The target is a predicted DNA-binding protein with a PD1-like DNA-binding motif, from Halarsenatibacteraceae.

Target sequence: MEYTQVERGRIYALRLEEGDELPETIEELAKMENISSALVLFLGGAEKGSQVVAGPESIEDSKIEPEVKKLPEISEAAGFGTIFPDEDDEPVLHLHAAFGHGEETITGCTRRGVPIWLTGEVIIMELLNHSASRQPDEESGFDLLNIH

Starting binder sequence: DEEEDELRDRAVIRPVKRMAFKAAREARELIENGQIELVDELVQEFLSRARDLIENHAKDPEKVMKIFSRVVDFLYSFIERLLAEQ

The two are predicted to dock like this:
């Protein structure tokens, strides 16, 4: 386990609308506002065909291969994530959400793109005074959070 | 056809929003460097290019122009805040 103390920065409330999408719109706002790290909360509608990256198909797999699902219907979504800079100091949002329609729910990462249906509400809480970043990890093949 | 028109309009809205975010970042840089006099020209260039894109490609211009109007309000509000923080 690695950890560091952070300080609260600015807090933003924003409304997403048609033409916005996760994670791109939030990452672009972060660049615009010079936000390098943040907690992000999201509530909203997700368009049919949004790509959700789910967990691996097997519980104990020697090779991790995530499943990508497309939302079959317009869905209600709630989730949260974190922004940390990558190796190029670009803000990267990792946001996971639950997407519900009827009695069905699909949960996963939004990194492949989730267009907003109708509206979304987002709270962004900036995190300050840390050196945490996402770095490529050779062993896992993922970009992992590195805390100094 | 409505689905095709919707896809075409989304293909217009997305680059317009990207252009606005870019203009916002460039406006911040100009203001922070004391080049406030260049901000108006930057914004006018964005407006001209975005309007051309909408006029040439949007299938439902009334809908796209409502979104564009909110994008413009977003950009000016951001610039006004930066100027007030001088």
């Amino acid at each position: 386990m690695e950890y560091t103390q952070v300080e609260r920065g600015r807090i933003y409330a924003l409304r997403l609308e048609e033409g916005d999408e996760l994670p791109e719109t939030i990452e672009e706002l972060a660049k615009m506002e010079n936000i390098s790290s943040a907690l992000v909360l999201f509530l909203g509608g997700a368009e049919k065909g949004s790509q959700v990256v789910a967990g691996p198909e097997s519980i104990e797999d020697s090779k991790i291969e995530p499943e990508v699902k497309k939302l079959p219907e317009i869905s209600e979504a709630a989730g949260f994530g974190t922004i940390f800079p990558d190796e190029d100091d670009e803000p990267v949002l990792h946001l996971h959400a639950a997407f519900g329609h009827g009695e069905e729910t699909i949960t996963g990462c939004t990194r492949r793109g989730v267009p907003i249906w109708l509206t979304g509400e987002v709270i962004i809480m900036e995190l300050l005074n840390h050196s945490a970043s996402r770095q490529p990890d050779e062993e896992s093949g993922f970009d992992l959070l590195n805390i100094h | 056809d409505e689905e095709e028109d919707e896809l075409r309009d989304r293909a217009v809205i997305r680059p317009v929003k990207r252009m606005a975010f870019k203009a916002a970042r460039e406006a911040r840089e100009l203001i922070e460097n004391g080049q406030i006099e260049l901000v108006d020209e930057l914004v006018q260039e964005f407006l001209s290019r975005a309007r051309d894109l909408i006029e040439n490609h949007a299938k439902d211009p009334e809908k796209v122009m409502k979104i564009f109007s909110r994008v413009v309000d977003f950009l000016y509000s951001f610039i006004e805040r930066l100027l007030a923080e001088q």

Structures and outcomes here are all computed: each verdict sums up how a structure prediction model sees the interface, and nothing has been measured in a lab.

How would p.Ala24Met, in the binder's first helix, change its engagement with the target?

Prediction: It weakens engagement. In the starting design, the binder's small Ala24 sits against the target's Met32. Met24 is also nonpolar but much longer, and the model can't place it with confidence. A plausible inference is that there is little spare room here for a longer side chain. The starting design remains the current lead.

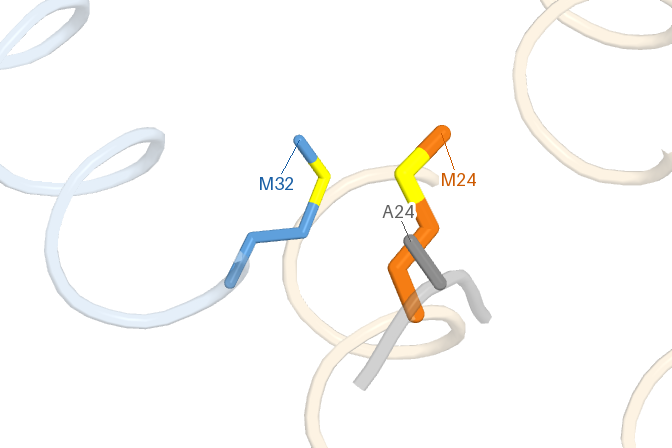
Close-up of p.Ala24Met, with the old side chain in gray, the new one in orange and the target's Met32 in blue. The close-ups each come from a single predicted structure, whose polar contacts are dashed; the text goes by what most predictions agree on, which may be fewer bonds.

Would p.Arg25Val, one position along the same helix, help or hurt the interaction with the target?

Prediction: Help. The binder's Arg25 forms a salt bridge with the target's Glu28 and lies against Lys31 and Met32. Val25 gives up the salt bridge but keeps both packing contacts. Elsewhere, the binder's Lys63 loses its salt bridge with the target's Glu18, so the gain comes despite two lost charge pairs. One inference is that a compact nonpolar side chain suits Met32, and it also takes a positive charge away from Lys31. This variant becomes the current lead.

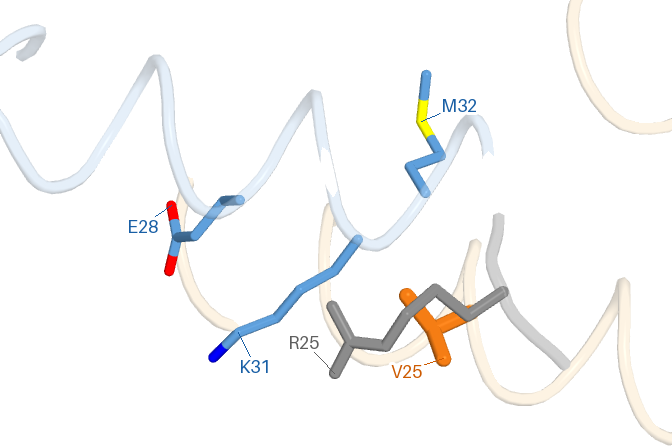
Close-up of p.Arg25Val beside the target's Glu28, Lys31 and Met32.

Is the p.Ala11Glu + p.Ile13Met variant, changed near the start of the first helix, worse at binding than the current lead?

Prediction: Yes, worse. The binder's Ile13 packs against the target's Gly19, and Met13 has no steady contact there. Position 11 touches nothing steadily, either as Ala or as Glu. The visible loss is therefore at position 13, perhaps because flexible Met settles less readily than branched Ile, but the trial doesn't separate the two mutations. The Val25 design stays in the lead.

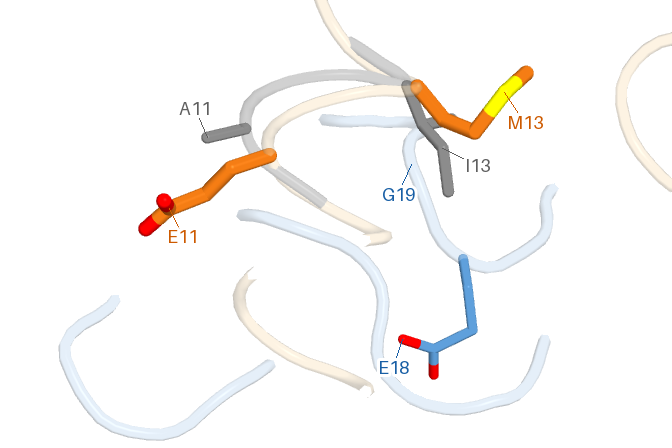
Close-up of p.Ala11Glu + p.Ile13Met near the target's Glu18 and Gly19.

How would p.Val25Leu, a slightly larger nonpolar side chain at a position already changed, alter engagement with the target?

Prediction: It weakens engagement. Leu25 still packs on the target's Lys31 and Met32, just as Val25 does. Around it, the binder's Phe21 loses its contact with the target's Leu29, and the binder's Arg70 comes close to the target's Arg15, which carries the same charge. The extra bulk may disturb the neighboring fit, though that is only an inference. Val25 is kept.

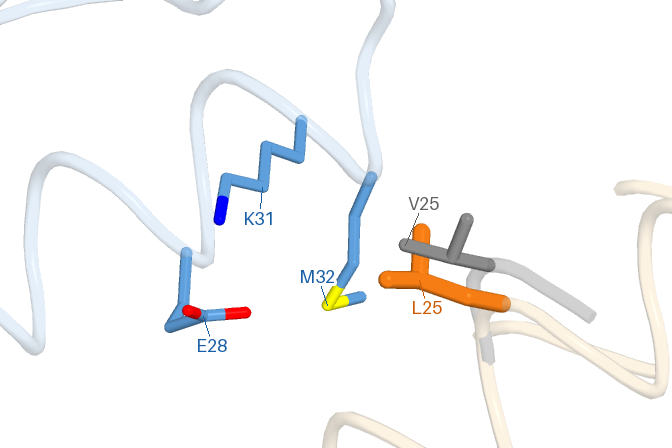
Close-up of p.Val25Leu beside the target's Glu28, Lys31 and Met32.

Would p.Glu55Leu, in the binder's second helix, help or hurt the interaction with the target?

Prediction: Neither, really. Glu55 has no steady contact with the target, and neither does Leu55. Swapping a charged side chain for a nonpolar one changes the binder's chemistry, but at a place that takes no visible part in the interface. The current lead is unchanged.

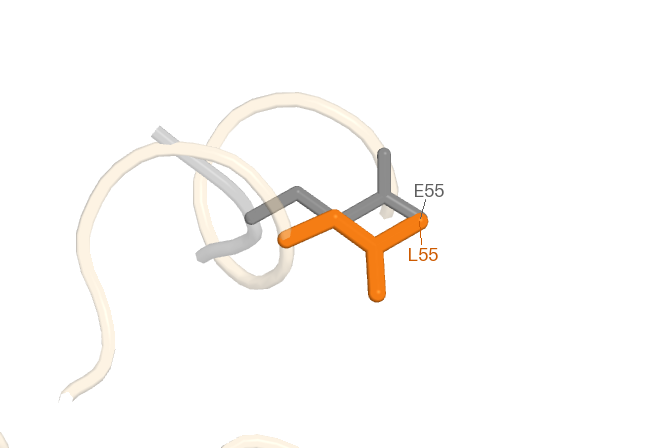
Close-up of p.Glu55Leu, where no target residue is close enough to be drawn.

Is the p.Phe78His variant, changed in the binder's third helix, worse at binding than the current lead?

Prediction: Yes, far worse. The binder's Phe78 packs on the target's Met32. His78 is also aromatic, but it is smaller and more polar, and its position isn't predicted with confidence. The likely inference is that a polar ring is a poor substitute for a greasy one against Met32. Phe78 stays.

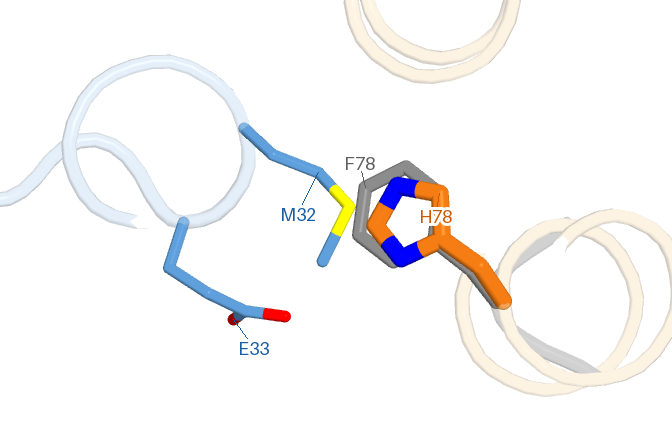
Close-up of p.Phe78His near the target's Met32 and Glu33.

How would p.Arg18Leu, back in the first helix, change the binder's engagement with the target?

Prediction: It leaves engagement about unchanged. The binder's Arg18 packs on the target's Glu24 and forms a salt bridge with it. Leu18 loses that charge pair but packs on both Glu24 and Glu28. Meanwhile the binder's Arg14 picks up a salt bridge with Glu24, which may make up for the loss. The current lead keeps Arg18.

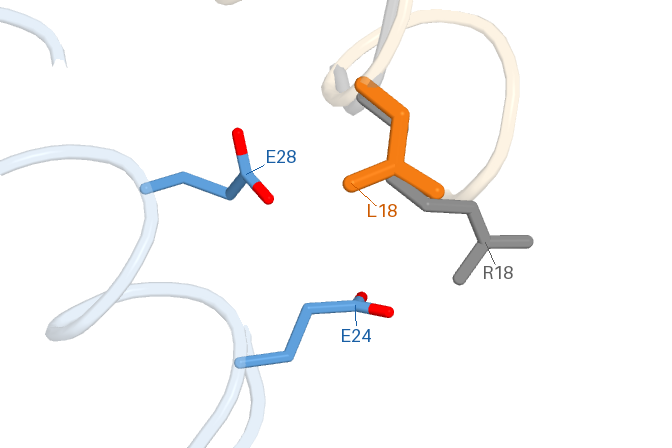
Close-up of p.Arg18Leu beside the target's Glu24 and Glu28.

Would p.Arg18His, a polar choice at the same position, help or hurt the interaction with the target?

Prediction: Neither, really. His18 drops the salt bridge and packing with the target's Glu24 and forms a hydrogen bond with Glu28 instead. One polar contact stands in for another, which may be why the outcome is about level. Arg18 remains in the current lead.

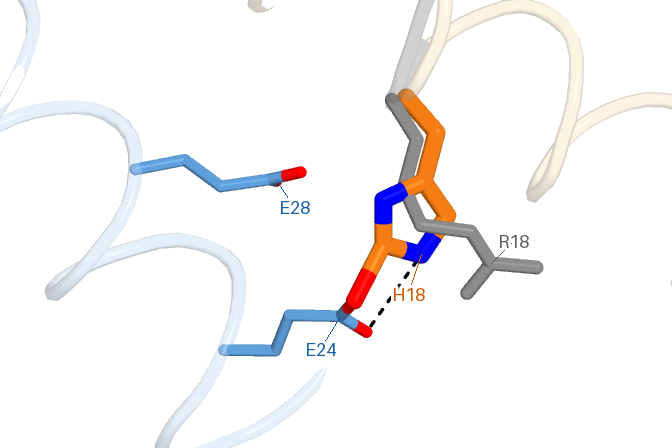
Close-up of p.Arg18His beside the target's Glu24 and Glu28.

Is the p.Arg81Ala variant, changed late in the third helix, worse at binding than the current lead?

Prediction: Yes, far worse. The binder's Arg81 forms a salt bridge with the target's Glu33. Ala81 is short and uncharged, and it has no steady contact with the target. The binder's Arg70 also ends up near the like-charged Arg15 of the target. Losing the charge pair with Glu33 is the most direct explanation, as an inference. Arg81 stays.

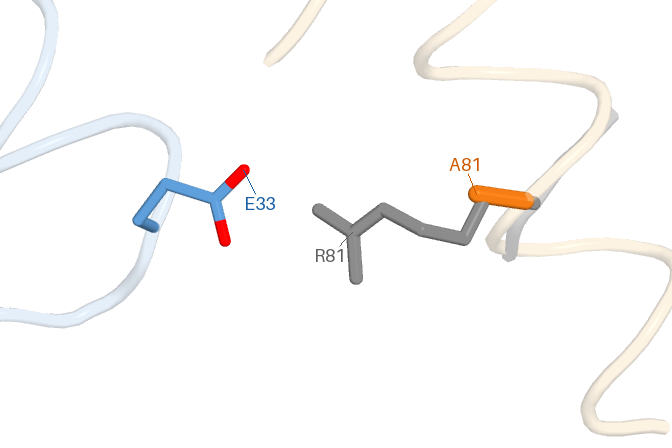
Close-up of p.Arg81Ala near the target's Glu33.

How would p.Arg70Met, in the middle of the third helix, change the binder's engagement with the target?

Prediction: It weakens engagement. The binder's Arg70 forms a salt bridge with the target's Glu17. Met70 can't carry that charge, and it only grazes Arg15 and Glu17. An uncharged side chain between two charged ones probably has little to offer in return. The current lead keeps Arg70.

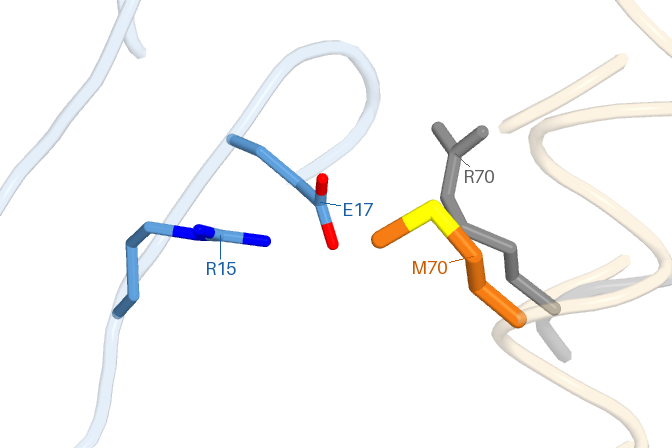
Close-up of p.Arg70Met near the target's Arg15 and Glu17.

Would p.Arg18Ile, a branched nonpolar side chain in the first helix, help or hurt the interaction with the target?

Prediction: Neither, really. Ile18 gives up the salt bridge with the target's Glu24 and packs on Glu24 and Glu28. As with Leu18, the binder's Arg14 gains a salt bridge with Glu24, which could offset the lost one. The current lead still carries Arg18.

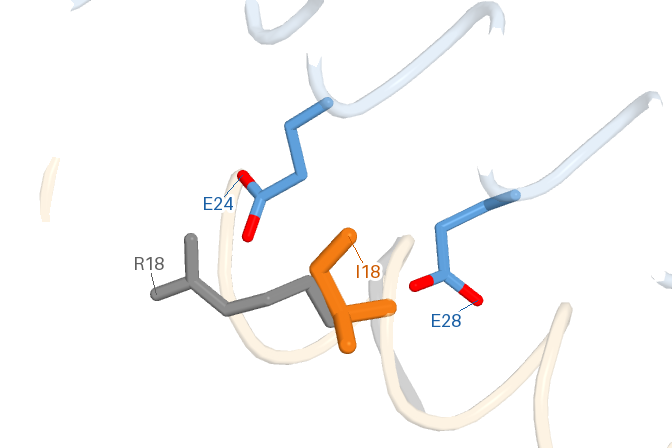
Close-up of p.Arg18Ile beside the target's Glu24 and Glu28.

Is the p.Arg14Leu + p.Arg18Lys variant, with both changes in the first helix, worse at binding than the current lead?

Prediction: Yes, worse. The binder's Arg14 packs on the target's Glu21 and pairs with its charge, whereas Leu14 makes only slight contact with Gly19 and Glu21. Lys18 keeps the salt bridge with Glu24 but not the packing. The lost charge at position 14 is a reasonable suspect, but the two mutations aren't tested apart. Neither is carried forward.

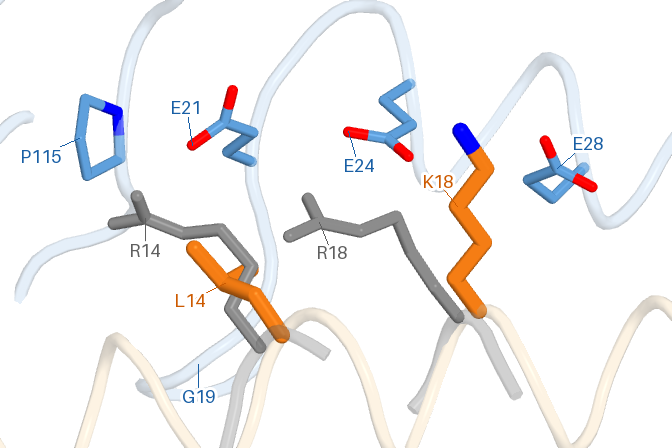
Close-up of p.Arg14Leu + p.Arg18Lys near the target's Gly19, Glu21, Glu24 and Glu28.

How would p.Lys22Arg + p.Ala24Gly, again in the first helix, change the binder's engagement with the target?

Prediction: It strengthens engagement. Position 22 has no steady target contact before or after. Gly24 has no side chain to speak of and touches the target's Met32 only lightly, less than Ala24 did. Nearby, the binder's Arg14 now packs on Gly19 and its Phe78 on Glu33, while Arg28 loses a hydrogen bond to Asn34 and Arg70 nears the like-charged Arg15. Less bulk at 24 may let the surroundings settle better, but the credit can't be split between the two. Both mutations join the current lead.

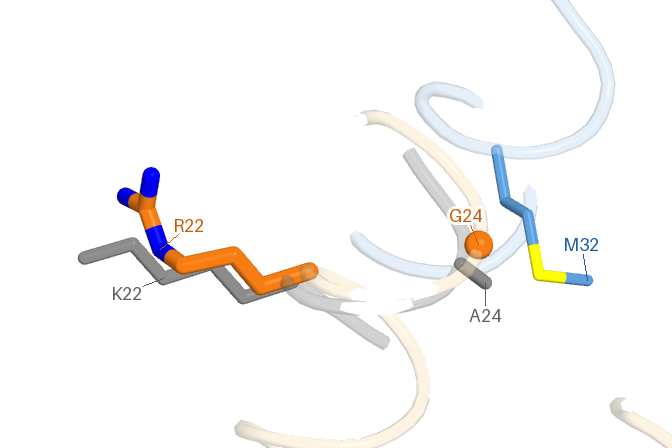
Close-up of p.Lys22Arg + p.Ala24Gly near the target's Met32.

Would p.Ile13Met, now made on its own, help or hurt the interaction with the target?

Prediction: Hurt, and by a large margin. In the current lead, the binder's Ile13 packs on the target's Glu18 and Gly19. Met13 keeps no steady contact, and the binder's Lys17 loses its hydrogen bond to the backbone of Glu18. The inference is that Ile's compact, branched shape holds this spot better than a flexible chain. Ile13 stays.

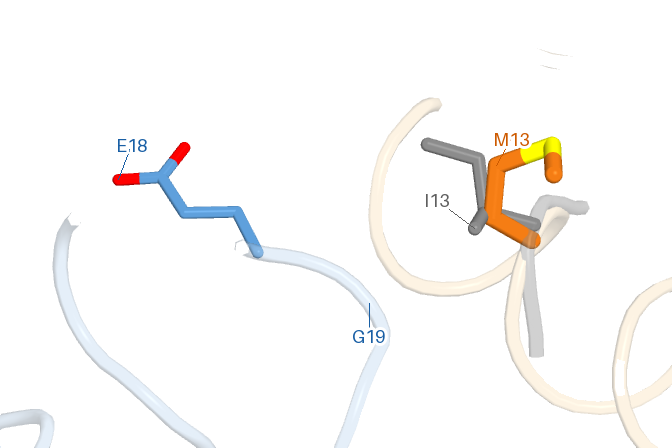
Close-up of p.Ile13Met near the target's Glu18 and Gly19.

Is the p.Phe74Met variant, changed in the third helix, worse at binding than the current lead?

Prediction: No, it's better. The binder's Phe74 packs on the target's Met32, and so does Met74. The listed contact is the same, so it doesn't explain the gain. At most, one can infer that a flexible nonpolar side chain is welcome here and that the aromatic ring isn't needed. Met74 is carried forward in the new current lead.

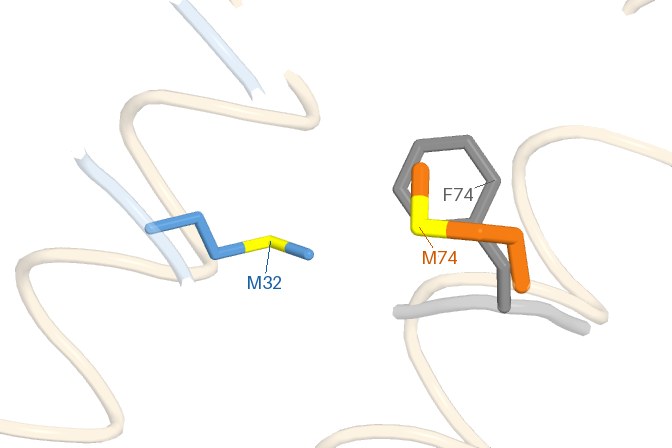
Close-up of p.Phe74Met beside the target's Met32.

How would p.Phe21Trp, in the first helix, change the binder's engagement with the target?

Prediction: It weakens engagement severely. The binder's Phe21 packs on the target's Thr25, Glu28, Leu29 and Met32. Trp21 keeps all of these except Thr25. One lost contact seems small for so large a drop; the larger ring may simply fit the space poorly, which is an inference. Phe21 stays.

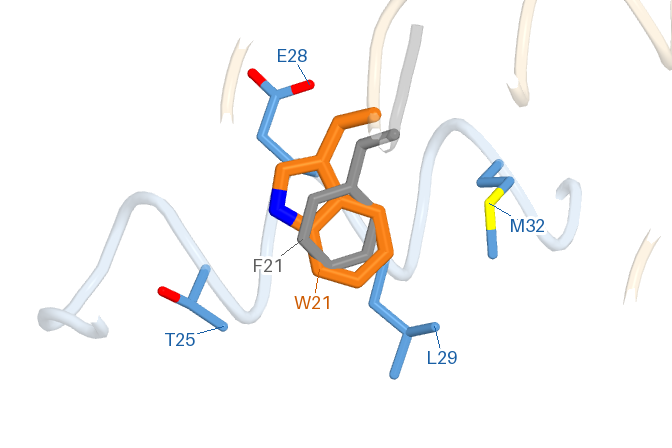
Close-up of p.Phe21Trp among the target's Thr25, Glu28, Leu29 and Met32.

Would p.Arg10His + p.Arg14Gln, both near the start of the first helix, help or hurt the interaction with the target?

Prediction: Hurt. The binder's Arg10 packs on the target's Glu47 and forms a salt bridge with it, while His10 leaves Glu47 and packs on Glu18. Arg14 has a salt bridge with Glu21; Gln14 replaces it with hydrogen bonds to Glu21 and to the backbone of Gly19. Against so acidic a surface, losing positive charge is a likely cost, though the trial can't say which position matters more. The current lead keeps both arginines.

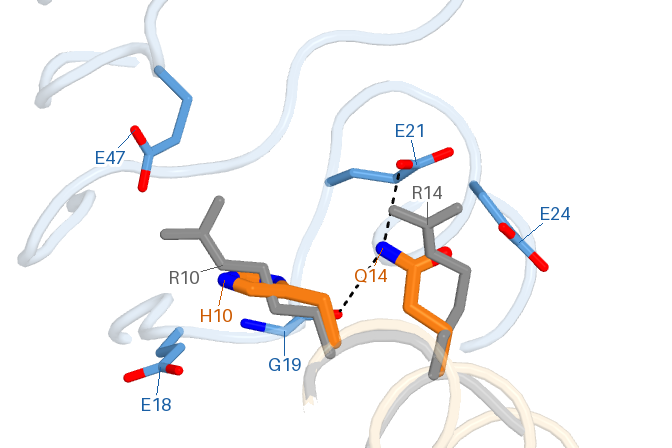
Close-up of p.Arg10His + p.Arg14Gln near the target's Glu18, Gly19, Glu21 and Glu47.

Is the p.Ile13Met + p.Lys17Tyr variant, also in the first helix, worse at binding than the current lead?

Prediction: Yes, far worse. Met13 again loses the packing on the target's Gly19. The binder's Lys17 has salt bridges with Glu17 and Asp20; Tyr17 loses both, though it still packs on Gly19 and Asp20 and forms hydrogen bonds there. Contacts made by the binder's Arg18 and Val25 also thin out. Tyr can't supply Lys's positive charge, but Ile13Met alone already does great harm, so the share due to position 17 is unknown. The current lead is unchanged.

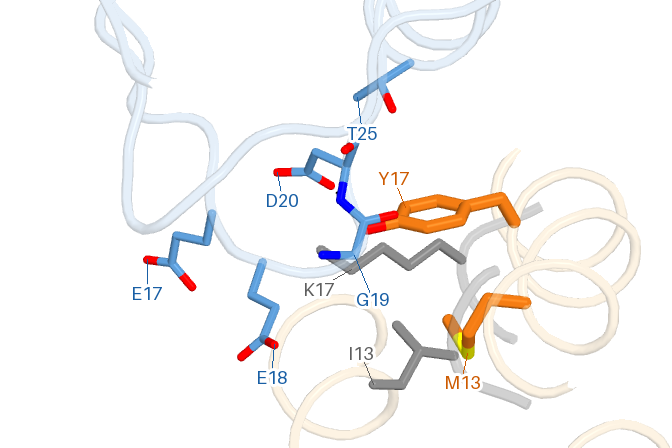
Close-up of p.Ile13Met + p.Lys17Tyr near the target's Glu17, Glu18, Gly19 and Asp20.

The best design overall carries p.Lys22Arg, p.Ala24Gly, p.Arg25Val and p.Phe74Met, and is predicted to be far better than the start.

Final binder sequence: DEEEDELRDRAVIRPVKRMAFRAGVEARELIENGQIELVDELVQEFLSRARDLIENHAKDPEKVMKIFSRVVDMLYSFIERLLAEQ

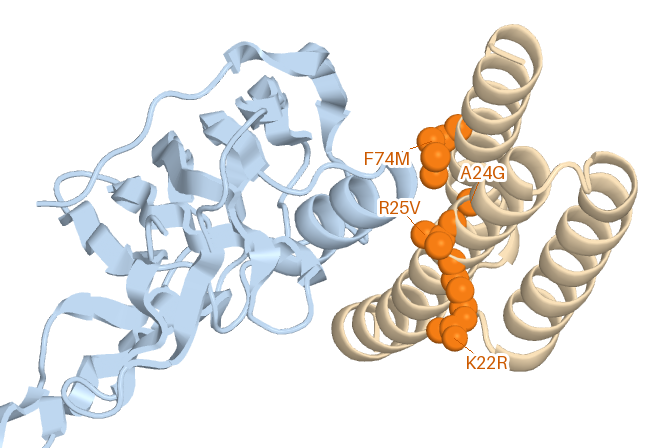
The whole final complex, with the target in pale blue, the binder in pale orange and the side chains that differ from the start as orange spheres.

What does this target want from a binder? The predictions favor nonpolar side chains of the right size around the target's Met32: Phe at 21 and 78, Val rather than Arg or Leu at 25, and Met rather than Phe at 74. They favor keeping position 24 small; Met is unfavorable there, while Gly did well alongside a second mutation. At 13, Ile is favored over Met beside Gly19.

Around this center, the target is rich in acidic residues, and the predictions favor positive charge facing them. Arg70 and Arg81 have the clearest support, since removing either one alone hurts. Arg10, Arg14 and Lys17 look useful too, but they were only changed together with other residues. Position 18 is forgiving: Leu, His and Ile all do about as well as Arg.

The things to avoid are a polar ring at 78, a larger ring at 21, extra bulk at 24 or 25, and the loss of charge at 70 or 81.